Engineer: We're looking at a nanobody against a rhodanese-like domain-containing protein from Halobacteria; the sequence may be only one domain of it. Target sequence: MNELDRTADEFLAEARERIDEVSAAEAMDRHGPDGPVFLDVRDETEVREDDVIPGAVHASRSMIEFEADPTSDYHSPAFCPDKRYICYCVVGLRSTFVTDRLREMGYDIANLAGGIEAWRDAGGPVVPYENCDREAAVTEQ
Starting nanobody: QVQLVESGGGLVQPGRSLRLSCAASGYSIKYLFMAWYRQAPGKQRELVASISRTGRTNYADSVKGRFTISRDNGKNTVYLQMNSLKPEDTAVYYCNVYGTNYWGQGTQVTVSS
How does this design sit on the target?

Analyst: First, a caution: structures and outcomes here are all computed, and nobody has measured whether any of these designs binds. Numbering runs sequentially along each chain, not by an antibody scheme.

In the starting model, all three CDRs touch the target. In CDR1, Tyr31 contacts the target's Gly123, Leu32 contacts Pro125, and Phe33 lies against His31, Gly32 and Pro33. In CDR2, Arg53 touches Met28 and forms a salt bridge with Asp29, while Asn58 hydrogen-bonds to Asp34. CDR3 does much of the work. Its Tyr98 covers His31, Gly32 and Pro33 and hydrogen-bonds to the backbone of Gly32. Gly99 pairs backbone to backbone with Gly55 and Asp133, as Asn101 does with Asn131. Thr100 touches Pro54 and Val127, and Tyr102 rests on Val127 and Asn131. This is the first incumbent.

Engineer: Start with Gly99, in the middle of CDR3. What does G99N do?

Analyst: G99N is predicted to weaken binding by a large margin, so the starting design remains the incumbent. Gly99 meets the target through its backbone, hydrogen-bonding with the backbones of Gly55 and Asp133. With asparagine, the model no longer settles on a reliable pose, so there are no new contacts to read. A likely reason is size: glycine has no side chain to accommodate, and asparagine does.

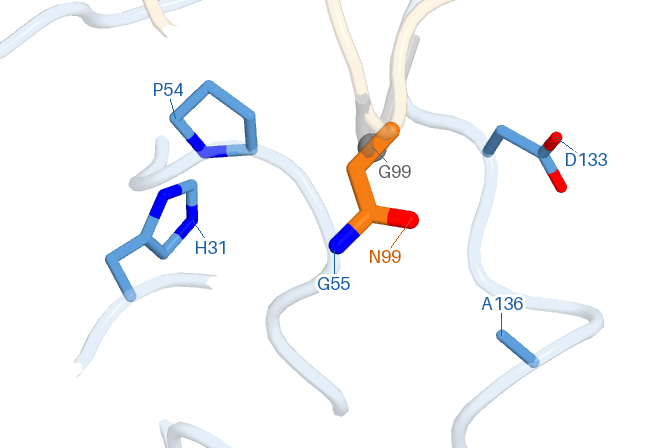
Close-up of G99N, with the old side chain in gray, the new one in orange and the target's His31, Pro54, Gly55, Asp133 and Ala136 in blue. Here and below, any dashes link polar atoms that lie close in one sampled model; the discussion ignores those that don't recur across predictions.

Engineer: Next door, T100V exchanges a hydroxyl for a methyl group at nearly the same size. How does that fare?

Analyst: The modelled interaction gets weaker, and the incumbent stands. Val100 still touches the target's Pro54 and Val127, just as Thr100 does, so the difference shows up in its neighbours. Tyr98 loses its hydrogen bond to the backbone of Gly32, and Asn101 trades its side-chain contacts with Asn131 for one with Asp133. Tyr31 also picks up Met28. The lost polar contacts may account for the result, though why this mutation disturbs them is unclear.

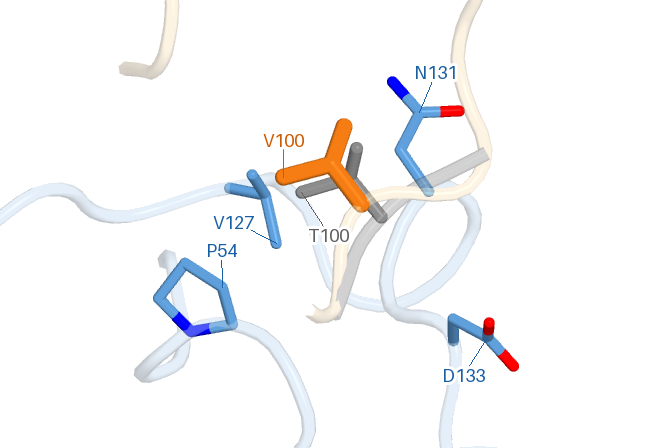
Close-up of T100V, with the target's Pro54, Val127, Asn131 and Asp133.

Engineer: What about Y98V, which puts a small aliphatic side chain where CDR3 has an aromatic one?

Analyst: It is predicted to impair binding severely, and the incumbent is unchanged. Tyr98 spans the target's His31, Gly32 and Pro33 and adds a hydrogen bond to the backbone of Gly32. The valine mutant has no dependable modelled pose. Valine lacks both the ring and the hydroxyl, which plausibly leaves this part of CDR3 with too little to hold on to.

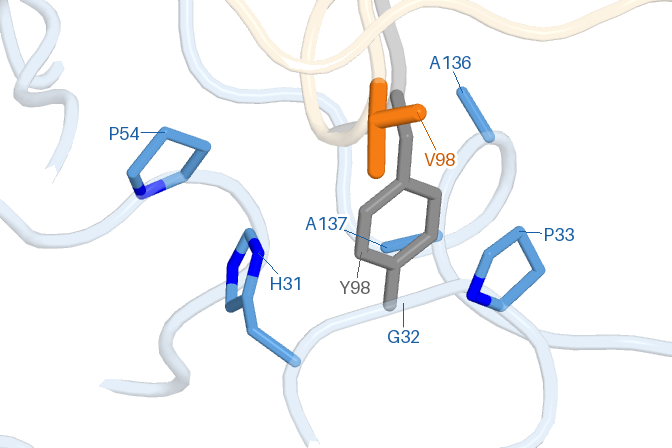
Close-up of Y98V, with the target's His31, Gly32, Pro33, Pro54, Ala136 and Ala137.

Engineer: Over to CDR2. R53N removes a positive charge but keeps a polar group. Does it matter?

Analyst: Predicted binding hardly moves, and the mutation is not carried forward. Arg53 gives up its contact with the target's Met28 and its salt bridge with Asp29; Asn53 instead hydrogen-bonds to the backbone of Gly123. Elsewhere, Arg56 reaches Asp29 and Tyr102 gains a hydrogen bond to Asn131, while Leu32 loses Pro125. The gains and losses may roughly cancel, which would suggest that the salt bridge is replaceable.

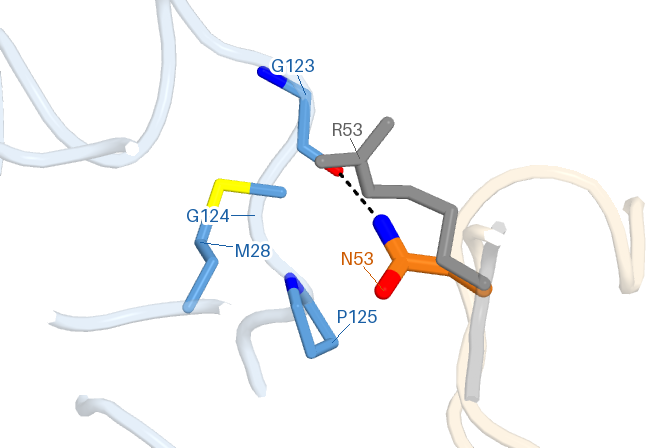
Close-up of R53N, the old binder laid onto the new pose, with the target's Met28, Gly123, Gly124 and Pro125.

Engineer: Back to position 99, this time with a greasy side chain: G99L?

Analyst: The predicted loss is again large, and the incumbent holds. As with asparagine, the backbone pairing with the target's Gly55 and Asp133 gives way to a model without a trustworthy pose. One of these side chains is polar and the other nonpolar, so the shared problem is more likely bulk than polarity.

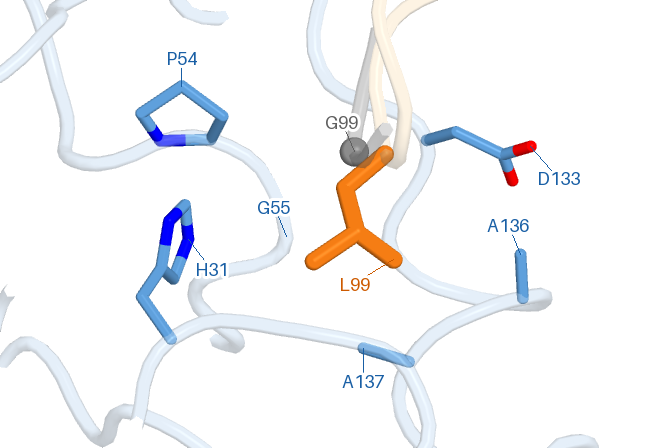
Close-up of G99L, with the target's His31, Pro54, Gly55, Asp133, Ala136 and Ala137.

Engineer: In CDR1, L32Y swaps an aliphatic side chain for a larger aromatic one. Where does that land?

Analyst: L32Y is predicted to weaken binding, so Leu32 stays. The contacts don't explain it: Tyr32 touches the target's Pro125 just as leucine does, and Tyr102 even gains a hydrogen bond to Asn131.

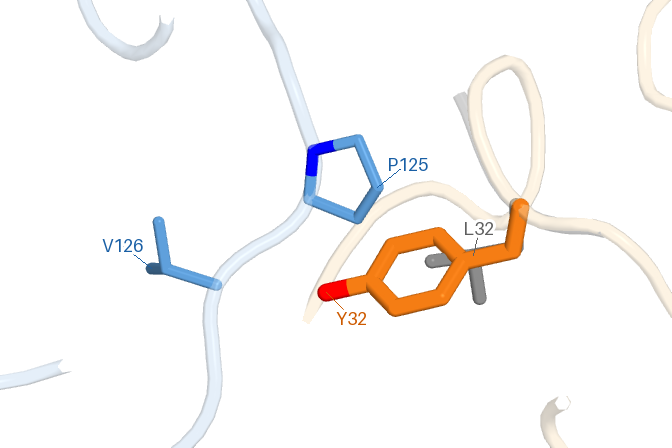
Close-up of L32Y, with the target's Pro125 and Val126.

Engineer: Position 98 again, now with a wider aromatic: Y98W?

Analyst: This one is predicted to strengthen binding, and Y98W becomes the incumbent. Trp98 keeps the target's His31, Gly32 and Pro33 and extends onto Ala136 and Ala137, though the hydrogen bond to the backbone of Gly32 goes. Around it, Arg56 forms a salt bridge with Asp34, and Tyr102 gains a hydrogen bond to Asn131 as Asn101 loses its own side-chain one. Tryptophan's broader nonpolar surface probably suits the two alanines.

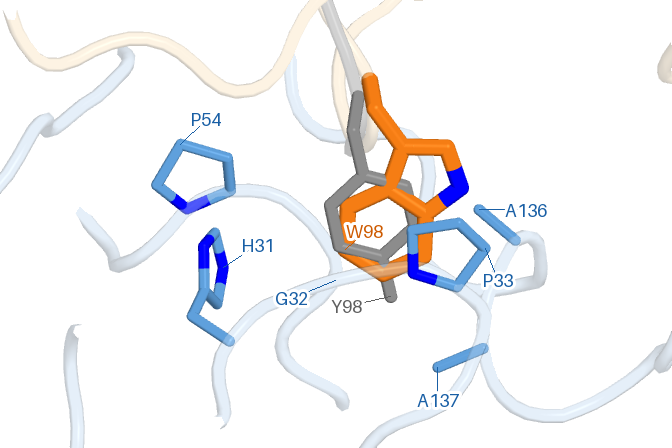
Close-up of Y98W, with the target's His31, Gly32, Pro33, Pro54, Ala136 and Ala137.

Engineer: Now the end of CDR3: Y102N trades an aromatic ring for a short polar side chain. What happens?

Analyst: The modelled interaction gets weaker, and the Y98W mutant remains the incumbent. Tyr102 lies against the target's Val127 and Asn131 and hydrogen-bonds to the latter. Asn102 only grazes Asn131, and a new contact between Asn58 and Asp34 does not make up the difference. Asparagine is probably too small to replace the tyrosine here.

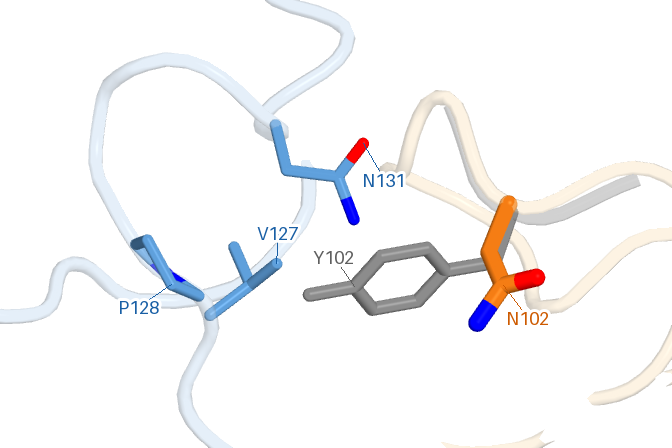
Close-up of Y102N, with the target's Val127, Pro128 and Asn131.

Engineer: F33P, in CDR1, replaces a large aromatic with a compact, rigid residue. How does it do?

Analyst: It is predicted to improve binding, and the incumbent now carries F33P/Y98W. Pro33 itself touches less, keeping the target's His31 and Gly32 but not Pro33. That target proline is now met by the binder's Ser50, while Asn58 contacts Asp34 and Trp98 exchanges His31 for Gly55. The smaller side chain may leave room for its neighbours to approach.

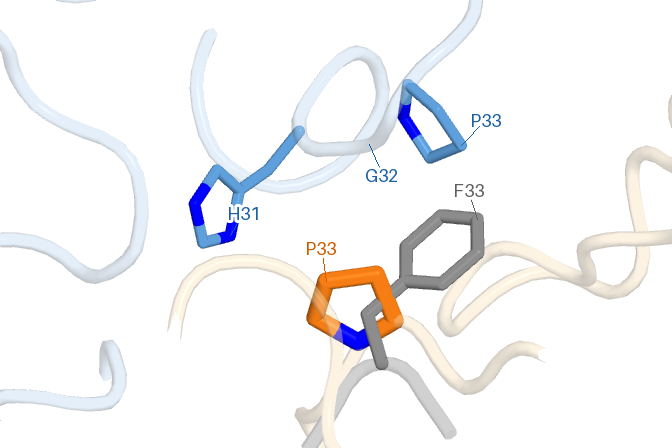
Close-up of F33P, with the target's His31, Gly32 and Pro33.

Engineer: With Pro33 in place, does position 98 still prefer tryptophan? Try W98Y.

Analyst: Going back to tyrosine is predicted to weaken binding, so Trp98 stays. In the incumbent it covers the target's Gly32, Pro33, Gly55, Ala136 and Ala137 and hydrogen-bonds to Glu140. Tyr98 regains His31 but loses Gly55, Ala137 and the bond to Glu140. Tryptophan's larger aromatic surface again looks like the better match.

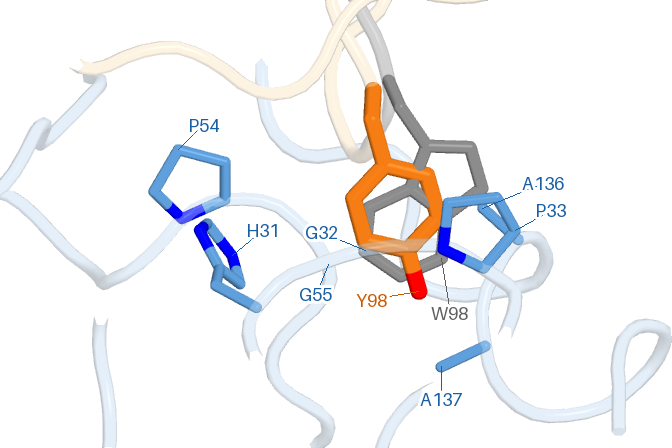
Close-up of W98Y, with the target's His31, Gly32, Pro33, Pro54, Gly55, Ala136 and Ala137.

Engineer: And P33Y, which puts an aromatic back at position 33?

Analyst: P33Y is predicted to impair binding, and Pro33 is kept. Tyr33 actually touches more than proline does, adding the target's Pro33 to His31 and Gly32, while Trp98 regains His31 and loses Gly55. More contact at this position does not mean a better prediction; a bulky ring may simply crowd its surroundings.

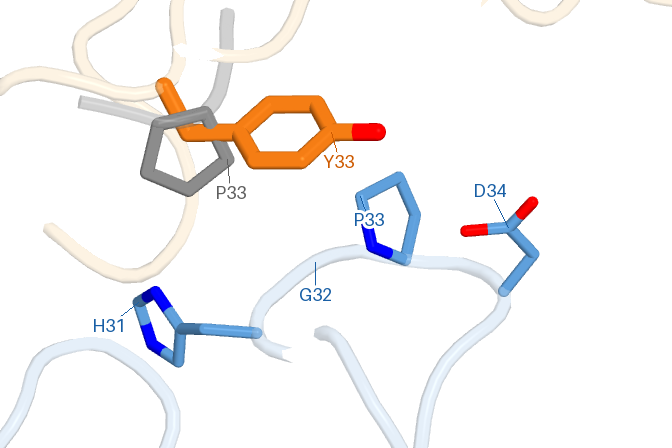
Close-up of P33Y, with the target's His31, Gly32, Pro33 and Asp34.

Engineer: T57M puts a longer, nonpolar side chain in CDR2. Any effect?

Analyst: Predicted binding stays about level, and the incumbent keeps Thr57. The threonine makes only marginal contact with the target's Asp34, and Met57 finds no steady contact at all. With so little at stake at this position, a flat result is unsurprising.

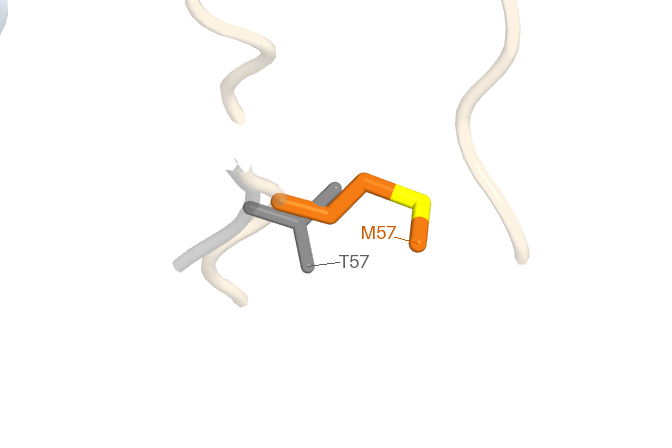
Close-up of T57M, where no target residue is close enough to be drawn.

Engineer: Return to position 53 with a nonpolar, branched side chain: R53I?

Analyst: The modelled interaction gets stronger, and the incumbent becomes F33P/R53I/Y98W. Arg53's salt bridge with the target's Asp29 disappears, but Ile53 touches Met28, His31, Trp119 and Pro125. Nearby, Thr54 hydrogen-bonds to Asp29, Arg56 hydrogen-bonds to the backbone of His31, and Pro33 reaches Pro125; Leu32 loses Pro125 and Trp98 loses Gly55. A nonpolar side chain probably suits this largely nonpolar patch better than a charged one.

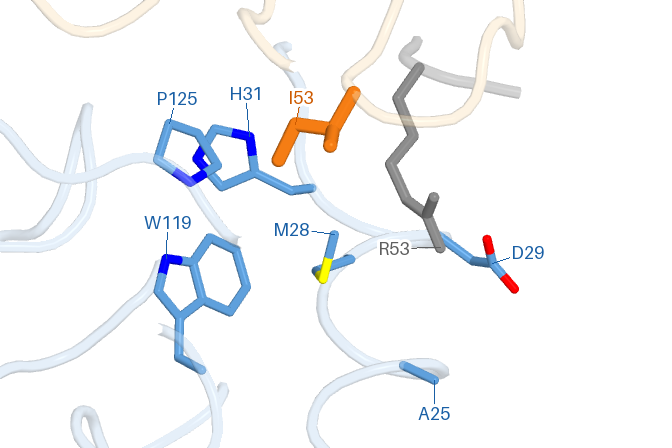
Close-up of R53I, with the target's Ala25, Met28, Asp29, His31, Trp119 and Pro125.

Engineer: N58K, also in CDR2, brings a positive charge near the target's Asp34. Does that help?

Analyst: It makes little predicted difference, so Asn58 stays. Lys58 touches Asp34 as asparagine does, but no salt bridge appears in the model despite the opposite charges. Tyr37, in the framework, loses its packing against Glu140.

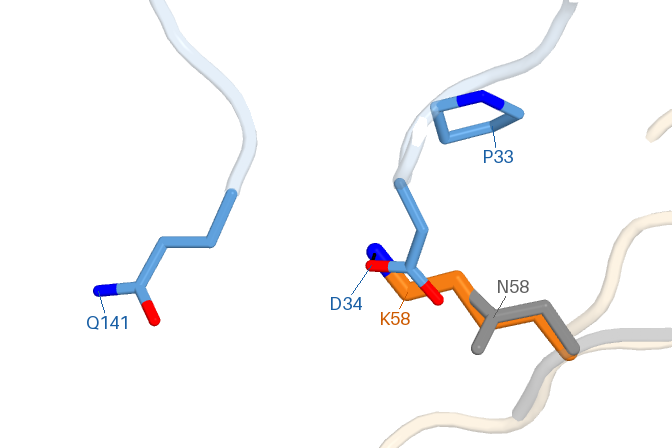
Close-up of N58K, with the target's Pro33, Asp34 and Gln141.

Engineer: And I53V, which trims isoleucine slightly?

Analyst: Predicted binding is essentially unaltered, and the incumbent keeps Ile53. Val53 holds on to the target's Pro125 but no longer touches Met28, His31 or Trp119. The lost contacts would suggest a weaker mutant, yet the prediction shows no clear change. Both side chains are nonpolar and branched, which may matter more than the exact reach.

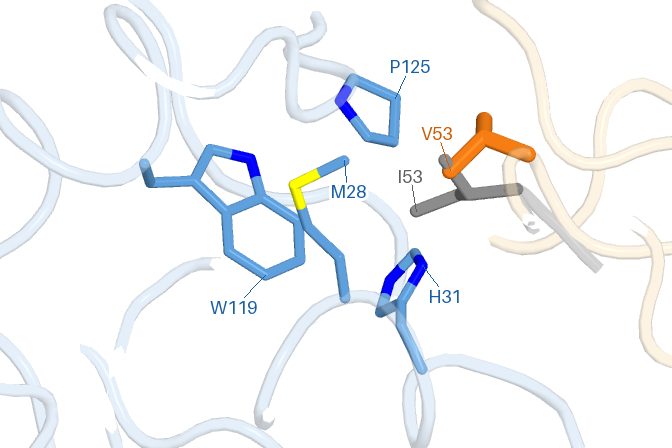
Close-up of I53V, with the target's Met28, His31, Trp119 and Pro125.

Engineer: So which design comes out on top, and how does it compare with the start?

Analyst: The overall best is F33P/R53I/Y98W, predicted to bind far more strongly than the starting design, with a confidently modelled interface. Final nanobody: QVQLVESGGGLVQPGRSLRLSCAASGYSIKYLPMAWYRQAPGKQRELVASISITGRTNYADSVKGRFTISRDNGKNTVYLQMNSLKPEDTAVYYCNVWGTNYWGQGTQVTVSS

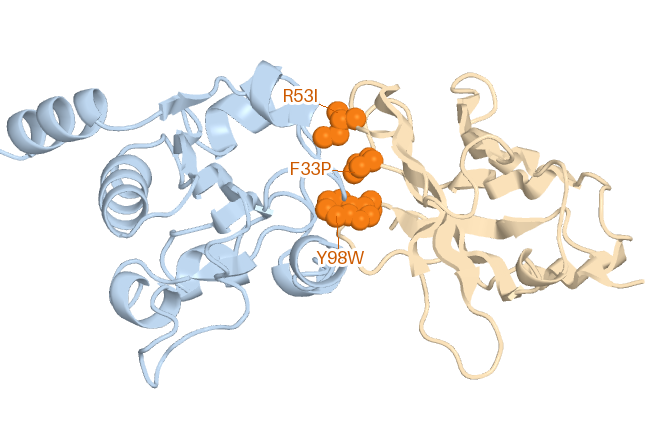
The whole final complex, with the target in pale blue, the binder in pale orange and the side chains that differ from the start as orange spheres.

Engineer: What does this target want from a binder?

Analyst: The predictions favor a CDR3 that anchors the interface. Position 98 needs a broad aromatic: tryptophan beats tyrosine in both backgrounds, covering the target's His31 to Pro33 stretch and Ala136 and Ala137, while valine fares very badly. Position 99 should stay glycine, so that its backbone can pair with Gly55 and Asp133; both larger residues tried there are heavily penalised. Threonine is preferred to valine at 100, and tyrosine to asparagine at 102, where it meets Val127 and Asn131.

In CDR2, position 53 favors a branched nonpolar side chain beside Met28, Trp119 and Pro125. Isoleucine and valine come out about equal, and the arginine salt bridge to Asp29 is dispensable. Arg56 looks useful in the final model, with a salt bridge to Asp34 and hydrogen bonds to the backbones of Asp29, Arg30 and His31, but no mutation tests it. Positions 57 and 58 tolerate the changes tried.

In CDR1, compact proline at 33 is favored over phenylalanine or tyrosine, and leucine at 32 over tyrosine, for reasons the contacts leave open.

What to avoid, then, is any side chain at 99, a small one at 98 or 102, and a bulky aromatic at 33. Nor should contacts be judged one residue at a time: at 33, the side chain that touches less is the one predicted to do better.